# Reshaping a minibinder for an Arcobacter GxxExxY protein

An arginine stands on one helix of our target, a GxxExxY protein from Arcobacter, with oily side chains on one side and charged ones on the other. The starting design, an 87-residue helical minibinder, meets it from both directions.

Target: MINTLNLIFNTSSECKDNTCKLSKKDIKQIYKPDLGIKDLKMKKSIFGSIEPTLCDCLIIHKNDKITLLEIKCGTVTNHILKEIIEQISNVYRILENQGINIHKCIFICKKFSDSMVKKRLLNKRIKHITLSHKIYNTTAIEI

Starting binder: SPLEEFLKGLSPEEARVVRNLKKAYDFMMLKKRLRKELEKGFKAGRAAAGDDAITDDDIDDIVDAILDVVRAVYDPIERAEMALEDQ

Predicted starting complex, target first:
Amino acid sequence: MINTLNLIFNTSSECKDNTCKLSKKDIKQIYKPDLGIKDLKMKKSIFGSIEPTLCDCLIIHKNDKITLLEIKCGTVTNHILKEIIEQISNVYRILENQGINIHKCIFICKKFSDSMVKKRLLNKRIKHITLSHKIYNTTAIEI
Amino acid sequence: SPLEEFLKGLSPEEARVVRNLKKAYDFMMLKKRLRKELEKGFKAGRAAAGDDAITDDDIDDIVDAILDVVRAVYDPIERAEMALEDQ
């Protein structure tokens, strides 16, 4: 698992600069899929002219469970919700094709633009996994 | 091909990872293209028919439902093809 992920993605000590701090108590490793594929030659060999949008973070917990995380530093509209779902789904598909199980899919935001966006979230799945959310907080967030 | 040249420099395990990544990318591009064409078709049909009963949100929901069905068919076929390649 870790050898496979190290071949594909860049590692990081943080999920997102200066905006959202995660509690590191239960984190073994953070990857940044949104930085793209690690190896430029592999990237050119696989991708055409259009690169997929990928979520902010892939987290390996100390129990080897995996969380896919997108961080939005603002208000989630219907358009942004669709972007979040696409970004997480793309990484989900990459991991699924490697035989890697995903435990949780989650995003962090400040608020929703209206109640209809939140209602749409209740109907959204990434395959069989419910997409959960947390509200942005200035203290470290547990994932 | 650029992919095959890149694979020559890799161990068999690394080559398998890269091949599976390429398959994931191909599916993502297929899904993106299908969504674009379906949304375009629904919007063109609505404009031509003068039907204001279908909102942009309704079009999005219909497109998502169709793509869920496409995935339900595609994923078993792709898994079978990957299993045959590993023999």

That arginine is the target's Arg93. The binder's second helix lies along a nonpolar patch formed by the target's Ile8, Ile37, Ile46, Phe47, Pro52 and Ile94, while its third helix offers acidic side chains to Lys82, Arg93, Arg120 and Lys124.

All structures and outcomes here come from computer prediction, and none has been measured. Each step makes one or two substitutions in the binder and is compared with the parent sequence, the best design up to that point.

Step 1. Methionine 28, which rests on the target's Pro52, Asn90 and Ile94, changes to isoleucine. This is predicted to be helpful, and Ile28 joins the parent sequence. The new side chain keeps those partners and adds Arg93, perhaps because its compact, branched shape fits between them.

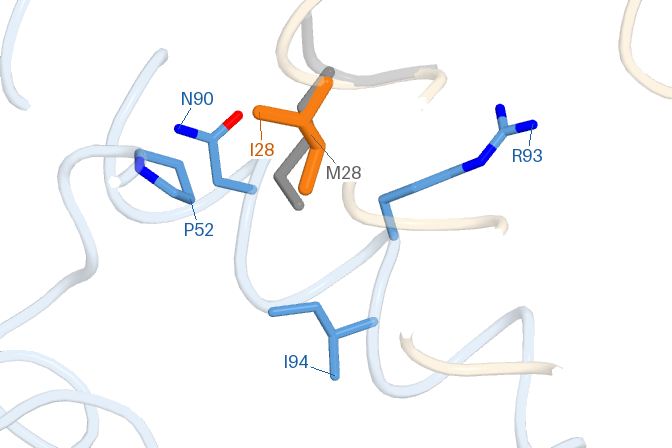
Methionine 28 to isoleucine, with the old side chain in gray, the new one in orange and the target's Pro52, Asn90, Arg93 and Ile94 in blue. The close-ups each come from a single predicted structure, whose polar contacts are dashed; only those that persist from model to model count as bonds in the text.

Step 2. Aspartate 57 becomes tryptophan. The aspartate hydrogen-bonds to the target's Asn78 and forms a salt bridge with Arg120. The prediction is that the swap is harmful. Tryptophan lies against Leu81, Lys82, Ile85 and Arg120, but that packing apparently cannot repay the lost polar bonds, and other salt bridges along the third helix break too.

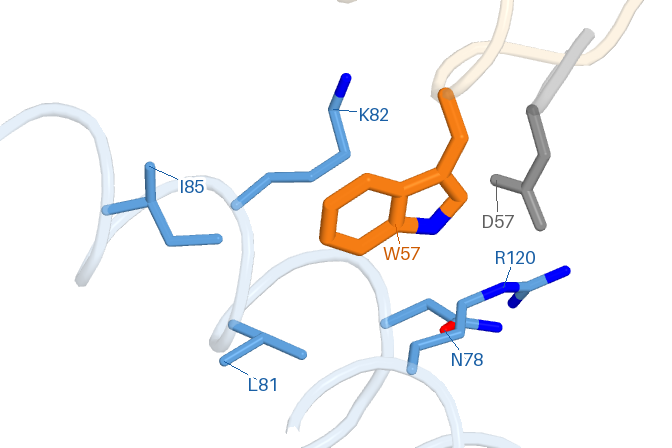
Aspartate 57 to tryptophan near the target's Asn78, Leu81, Lys82, Ile85 and Arg120, with the old binder laid onto the new pose.

Step 3. Arginine 71 goes to histidine and aspartate 75 to proline. The arginine only grazes the target's Arg93 and Lys127, while the aspartate pairs with both and sits near the like-charged Glu96. Together they are predicted to be harmless, without earning a place in the parent. His71 touches Tyr92 and hydrogen-bonds to Glu96, which may offset the salt bridges given up by Pro75.

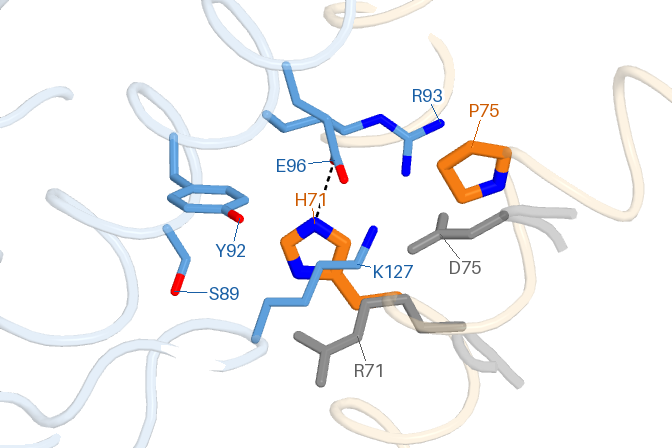
Arginine 71 to histidine and aspartate 75 to proline, with the target's Tyr92, Arg93, Glu96 and Lys127.

Step 4. Tyrosine 25, nestled among the target's Ile37, Phe47, Pro52 and Ile94, is trimmed to phenylalanine. Losing the hydroxyl is predicted to be harmless, and the parent stays as it is. The ring still meets Phe47 and Pro52, which suggests that those are the contacts that count.

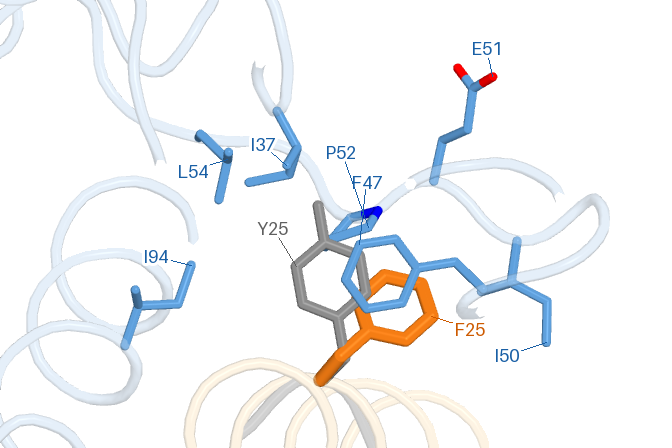
Tyrosine 25 to phenylalanine among the target's Ile37, Phe47, Pro52 and Ile94.

Step 5. Leucine 3 changes to alanine and lysine 22 to glutamine. Both old residues lean on the target's Ile46, and the lysine also reaches Phe47. The pair is predicted to be harmful. Gln22 keeps the lysine's partners while Ala3 hardly reaches the target, so the lost leucine is a plausible cause, though neither substitution is tested alone.

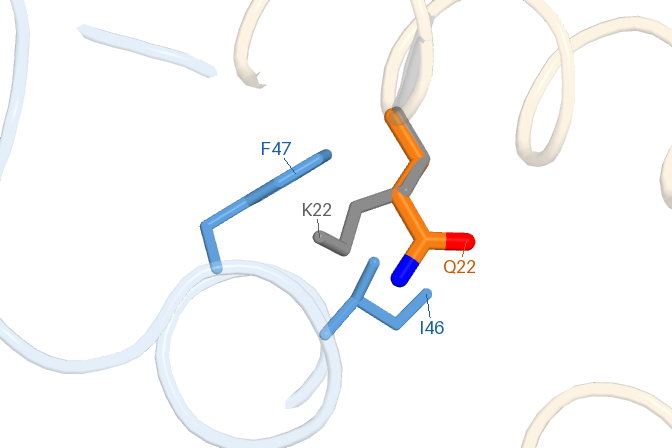
Lysine 22 to glutamine beside the target's Ile46 and Phe47.

Step 6. Isoleucine 28, in contact with the target's Pro52, Asn90, Arg93 and Ile94, is replaced by histidine. A harmful effect is predicted. Histidine holds on to Pro52 alone, and its flat, polar ring probably suits this spot less well than either isoleucine or methionine.

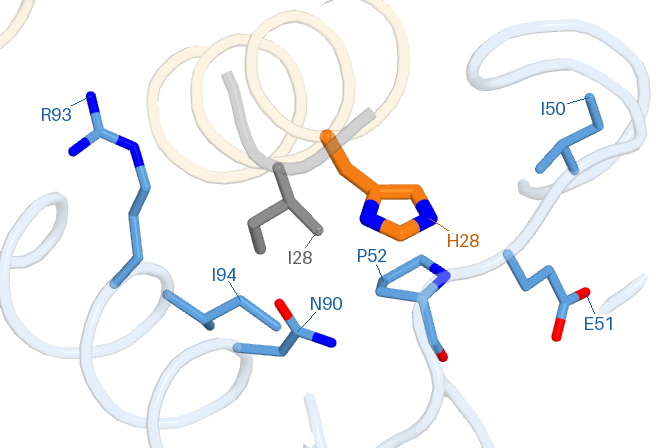
Isoleucine 28 to histidine, with the target's Pro52, Asn90, Arg93 and Ile94.

Step 7. Alanine 24 tucks against the target's Arg93, Ile94 and Asn97, and here it becomes asparagine. That is predicted to be harmful. Asn24 loses touch with Arg93, and the binder's Asn20 drops its hydrogen bond to the backbone of the target's Asn97. A larger, polar group may be awkward where the helices come so close.

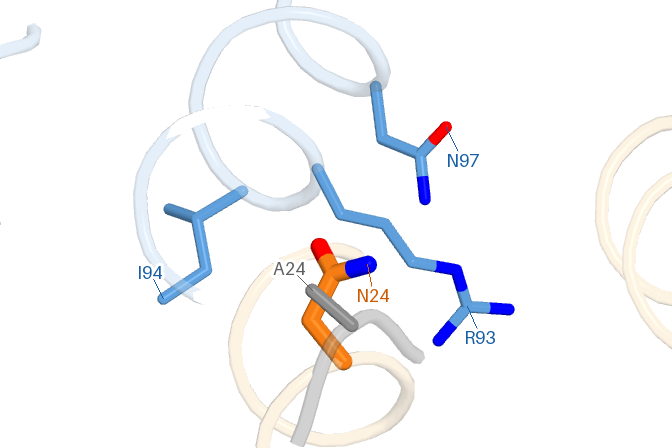
Alanine 24 to asparagine facing the target's Arg93, Ile94 and Asn97.

Step 8. Tyrosine 25 goes to glutamine and phenylalanine 27 to methionine. The tyrosine sits in the target's nonpolar patch, and the phenylalanine lies on Arg93. In combination they are predicted to be harmful. Gln25 stays on Phe47 and hydrogen-bonds to its backbone but leaves Ile37, Pro52 and Ile94, while Met27 only brushes Arg93. The loss of either ring could be responsible.

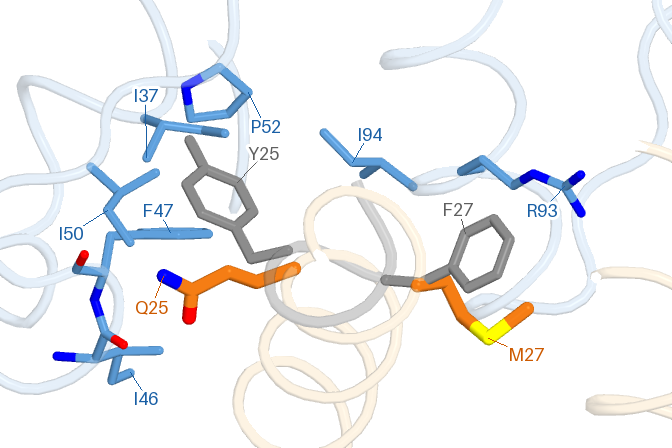
Tyrosine 25 to glutamine and phenylalanine 27 to methionine, with the target's Ile37, Phe47, Pro52, Arg93 and Ile94.

Step 9. Alanine 24, against the target's Arg93, Ile94 and Asn97, now changes to serine. This too is predicted to be harmful. Serine gains a hydrogen bond to Asn97 but, like asparagine, lets go of Arg93. Since serine is small, size alone seems an incomplete explanation, and the position probably prefers a nonpolar, helix-friendly residue.

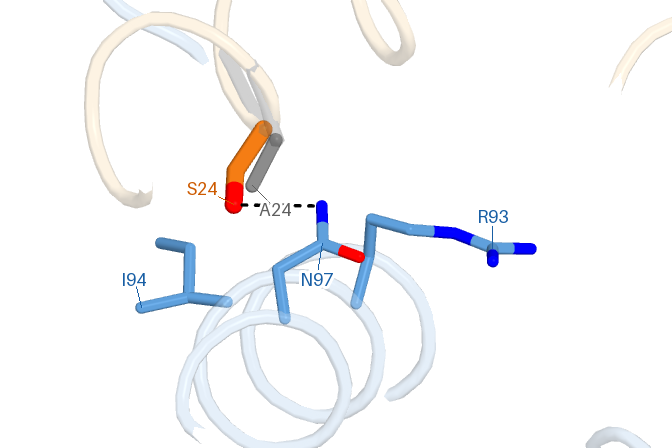
Alanine 24 to serine facing the target's Arg93, Ile94 and Asn97.

Step 10. Aspartate 64, the salt-bridge partner of the target's Lys124, is lengthened to glutamate. Although the charge is the same, the substitution is predicted to be harmful. Glu64 finds no lasting partner, and the binder's Asp61 and Asp75 lose salt bridges as well. The extra carbon may put the charge in the wrong place.

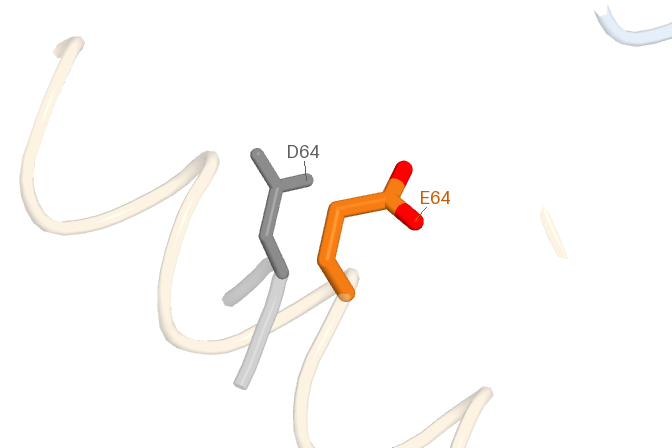
Aspartate 64 to glutamate, with the old binder laid onto the new pose and no target residue near enough to draw.

Step 11. Leucine 21 becomes isoleucine and lysine 22 becomes methionine. The leucine reaches the target's Ile8, Ile37, Phe47 and Ile94, and the lysine lies over Ile46 and Phe47. The prediction for the pair is harmful. Met22 preserves the lysine's contacts, but Ile21 loses Ile37 and Ile94. Branching nearer the backbone may fit this pocket poorly, although the methionine could share the blame.

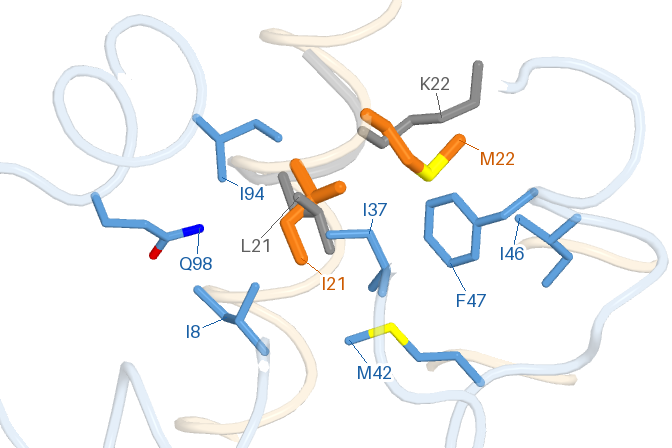
Leucine 21 to isoleucine and lysine 22 to methionine, with the target's Ile8, Ile37, Ile46, Phe47 and Ile94.

Step 12. Lysine 23, which skims the target's Asn97, changes to glutamine, and aspartate 61, which pairs with Arg120, changes to glutamate. These substitutions are predicted to be harmful together. Gln23 remains just as peripheral, while Glu61 makes no steady contact. The broken salt bridge is the likelier cause, echoing position 64.

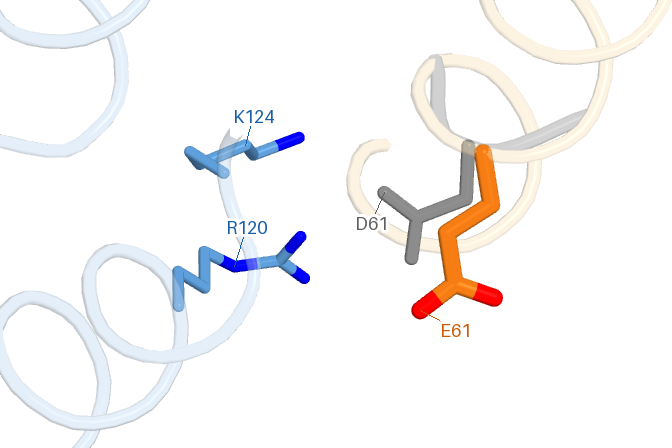
Aspartate 61 to glutamate near the target's Arg120 and Lys124.

Step 13. Lysine 31 goes to histidine and arginine 33 to alanine. Neither old residue has a steady contact with the target. The pair is predicted to be very helpful, and both enter the parent sequence. The new residues make no steady contact either, though the binder's Lys32 gains a salt bridge to the target's Glu86. Shedding positive charge may ease the approach to a target rich in lysine and arginine, but the contacts alone do not explain so large a gain.

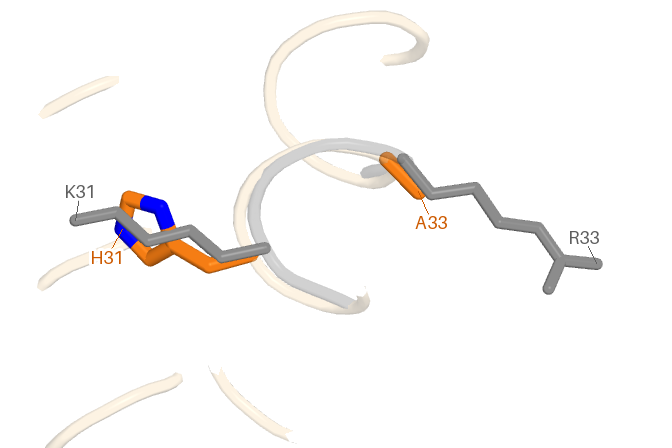
Lysine 31 to histidine and arginine 33 to alanine, with no target residue near enough to draw.

Step 14. Lysine 22, lying across the target's Ile46 and Phe47, shrinks to serine. The change is predicted to be harmless, and the parent keeps its lysine. Ser22 retains only Ile46, while the binder's Phe6 and Val18 pick up contacts nearby. Neither length nor charge seems essential here, which points toward the accompanying substitutions in steps 5 and 11.

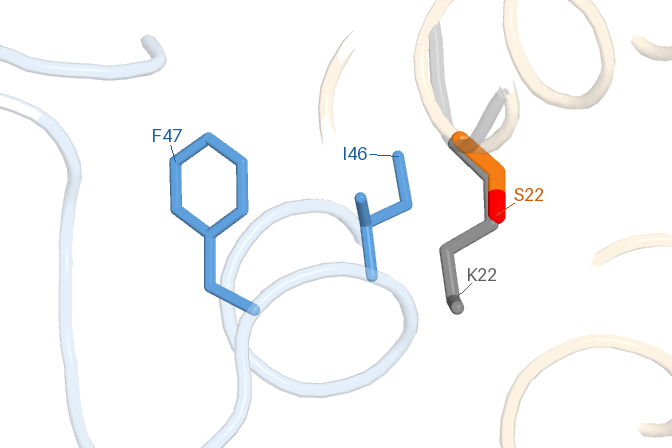
Lysine 22 to serine beside the target's Ile46 and Phe47.

Step 15. Leucine 21 changes to isoleucine and phenylalanine 27 to glycine. The leucine touches the target's Ile8, Ile37, Phe47 and Ile94, and the phenylalanine covers Arg93. The result is predicted to be harmful. Ile21 trades Phe47 and Ile94 for Ile46, and Gly27 leaves Arg93 nearly bare. Glycine also tends to loosen helices, so either substitution could be at fault.

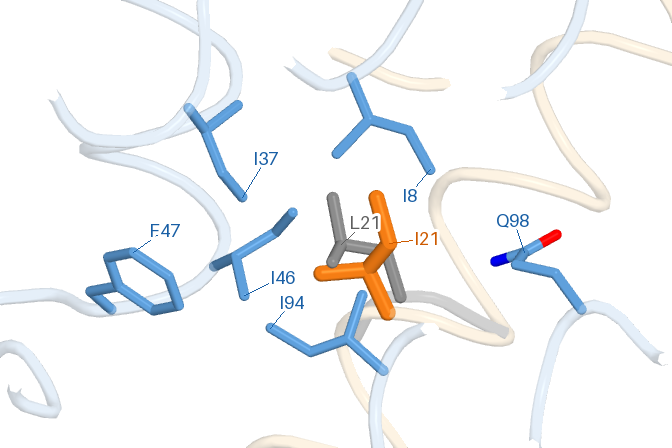
Leucine 21 to isoleucine among the target's Ile8, Ile37, Ile46, Phe47 and Ile94.

Step 16. Isoleucine 28 returns to methionine and alanine 33 to arginine. The isoleucine contacts the target's Pro52, Asn90, Arg93 and Ile94, and the alanine has no steady partner. The double reversal is predicted to be harmless, leaving the parent in place. Met28 gives up Arg93, and Arg33 stays clear of the target. This variant differs from the starting design only by His31, so the histidine appears to carry most of the overall gain, with isoleucine's earlier advantage no longer evident.

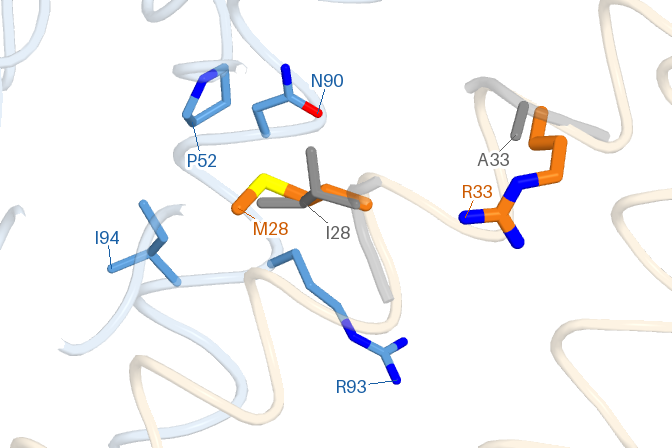
Isoleucine 28 to methionine and alanine 33 to arginine, with the target's Pro52, Asn90, Arg93 and Ile94.

Step 17. Glutamate 14, which rests against the target's Leu7, becomes alanine. This is predicted to be very harmful, and the variant has no reliable placement on the target. One modest contact hardly explains that, though the glutamate might also stabilize the start of the binder's second helix.

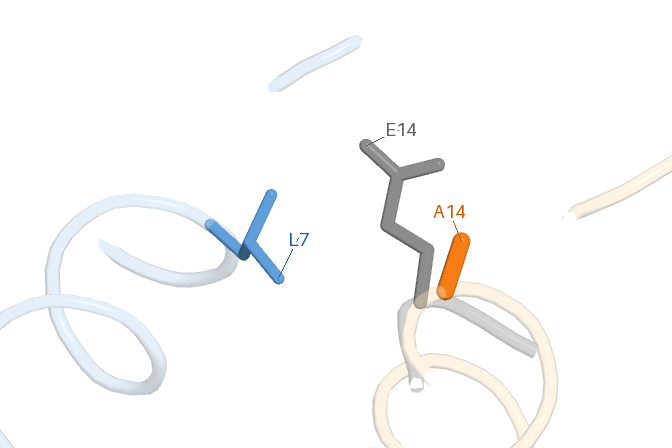
Glutamate 14 to alanine near the target's Leu7, with the variant laid onto the parent's pose.

Step 18. Aspartate 57, bonded to the target's Asn78 and Arg120, is extended to glutamate. A severely harmful effect is predicted, with no trustworthy pose from which to read new contacts. Taken with the tryptophan result, this suggests that the position needs aspartate's short reach as well as its charge.

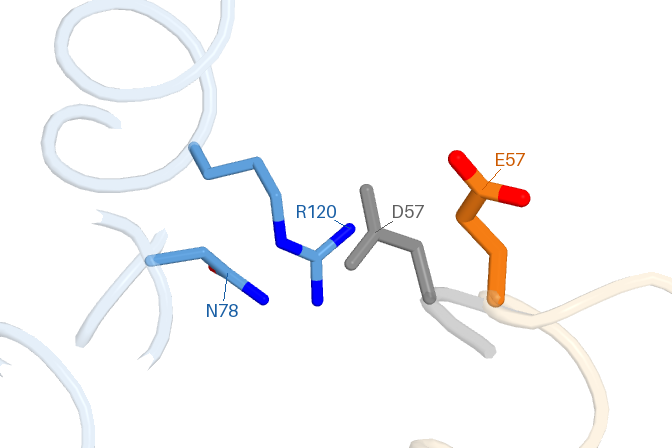
Aspartate 57 to glutamate near the target's Asn78 and Arg120, with the variant laid onto the parent's pose.

The best design is the one from step 13, carrying Ile28, His31 and Ala33. It is predicted to be a large improvement on the start, and its interface is modelled with confidence.

Final binder: SPLEEFLKGLSPEEARVVRNLKKAYDFIMLHKALRKELEKGFKAGRAAAGDDAITDDDIDDIVDAILDVVRAVYDPIERAEMALEDQ

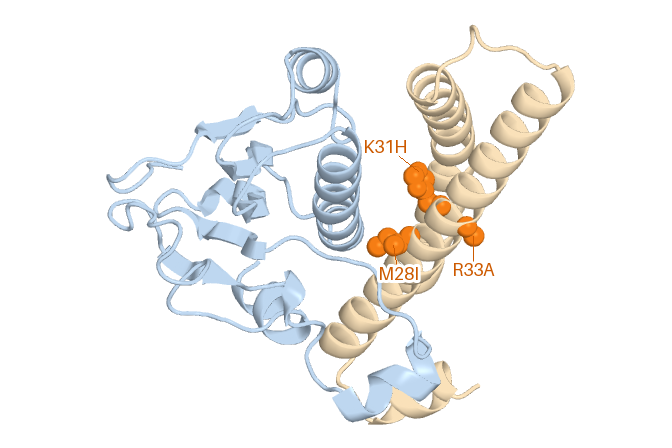
The final complex, with the target in pale blue, the binder in pale orange and the side chains that differ from the start as orange spheres.

What does this target want from a binder? On the second helix, the predictions favor a close nonpolar fit: a small alanine at 24 against the target's Arg93 and Ile94, an aromatic ring at 25 on Phe47 and Pro52, and isoleucine or methionine at 28. The binder's Leu3, Leu21 and Phe27 look worth keeping, though each was changed only alongside another residue. Glutamate is favored at 14 and histidine over lysine at 31, for reasons the contacts leave unclear, while position 22 tolerates serine.

On the third helix, the predictions favor short acidic side chains: Asp57 for the target's Asn78 and Arg120, Asp64 for Lys124, and probably Asp61 for Arg120. They argue against lengthening these to glutamate, putting a bulky ring at 57, or bringing polar side chains into positions 24 and 28.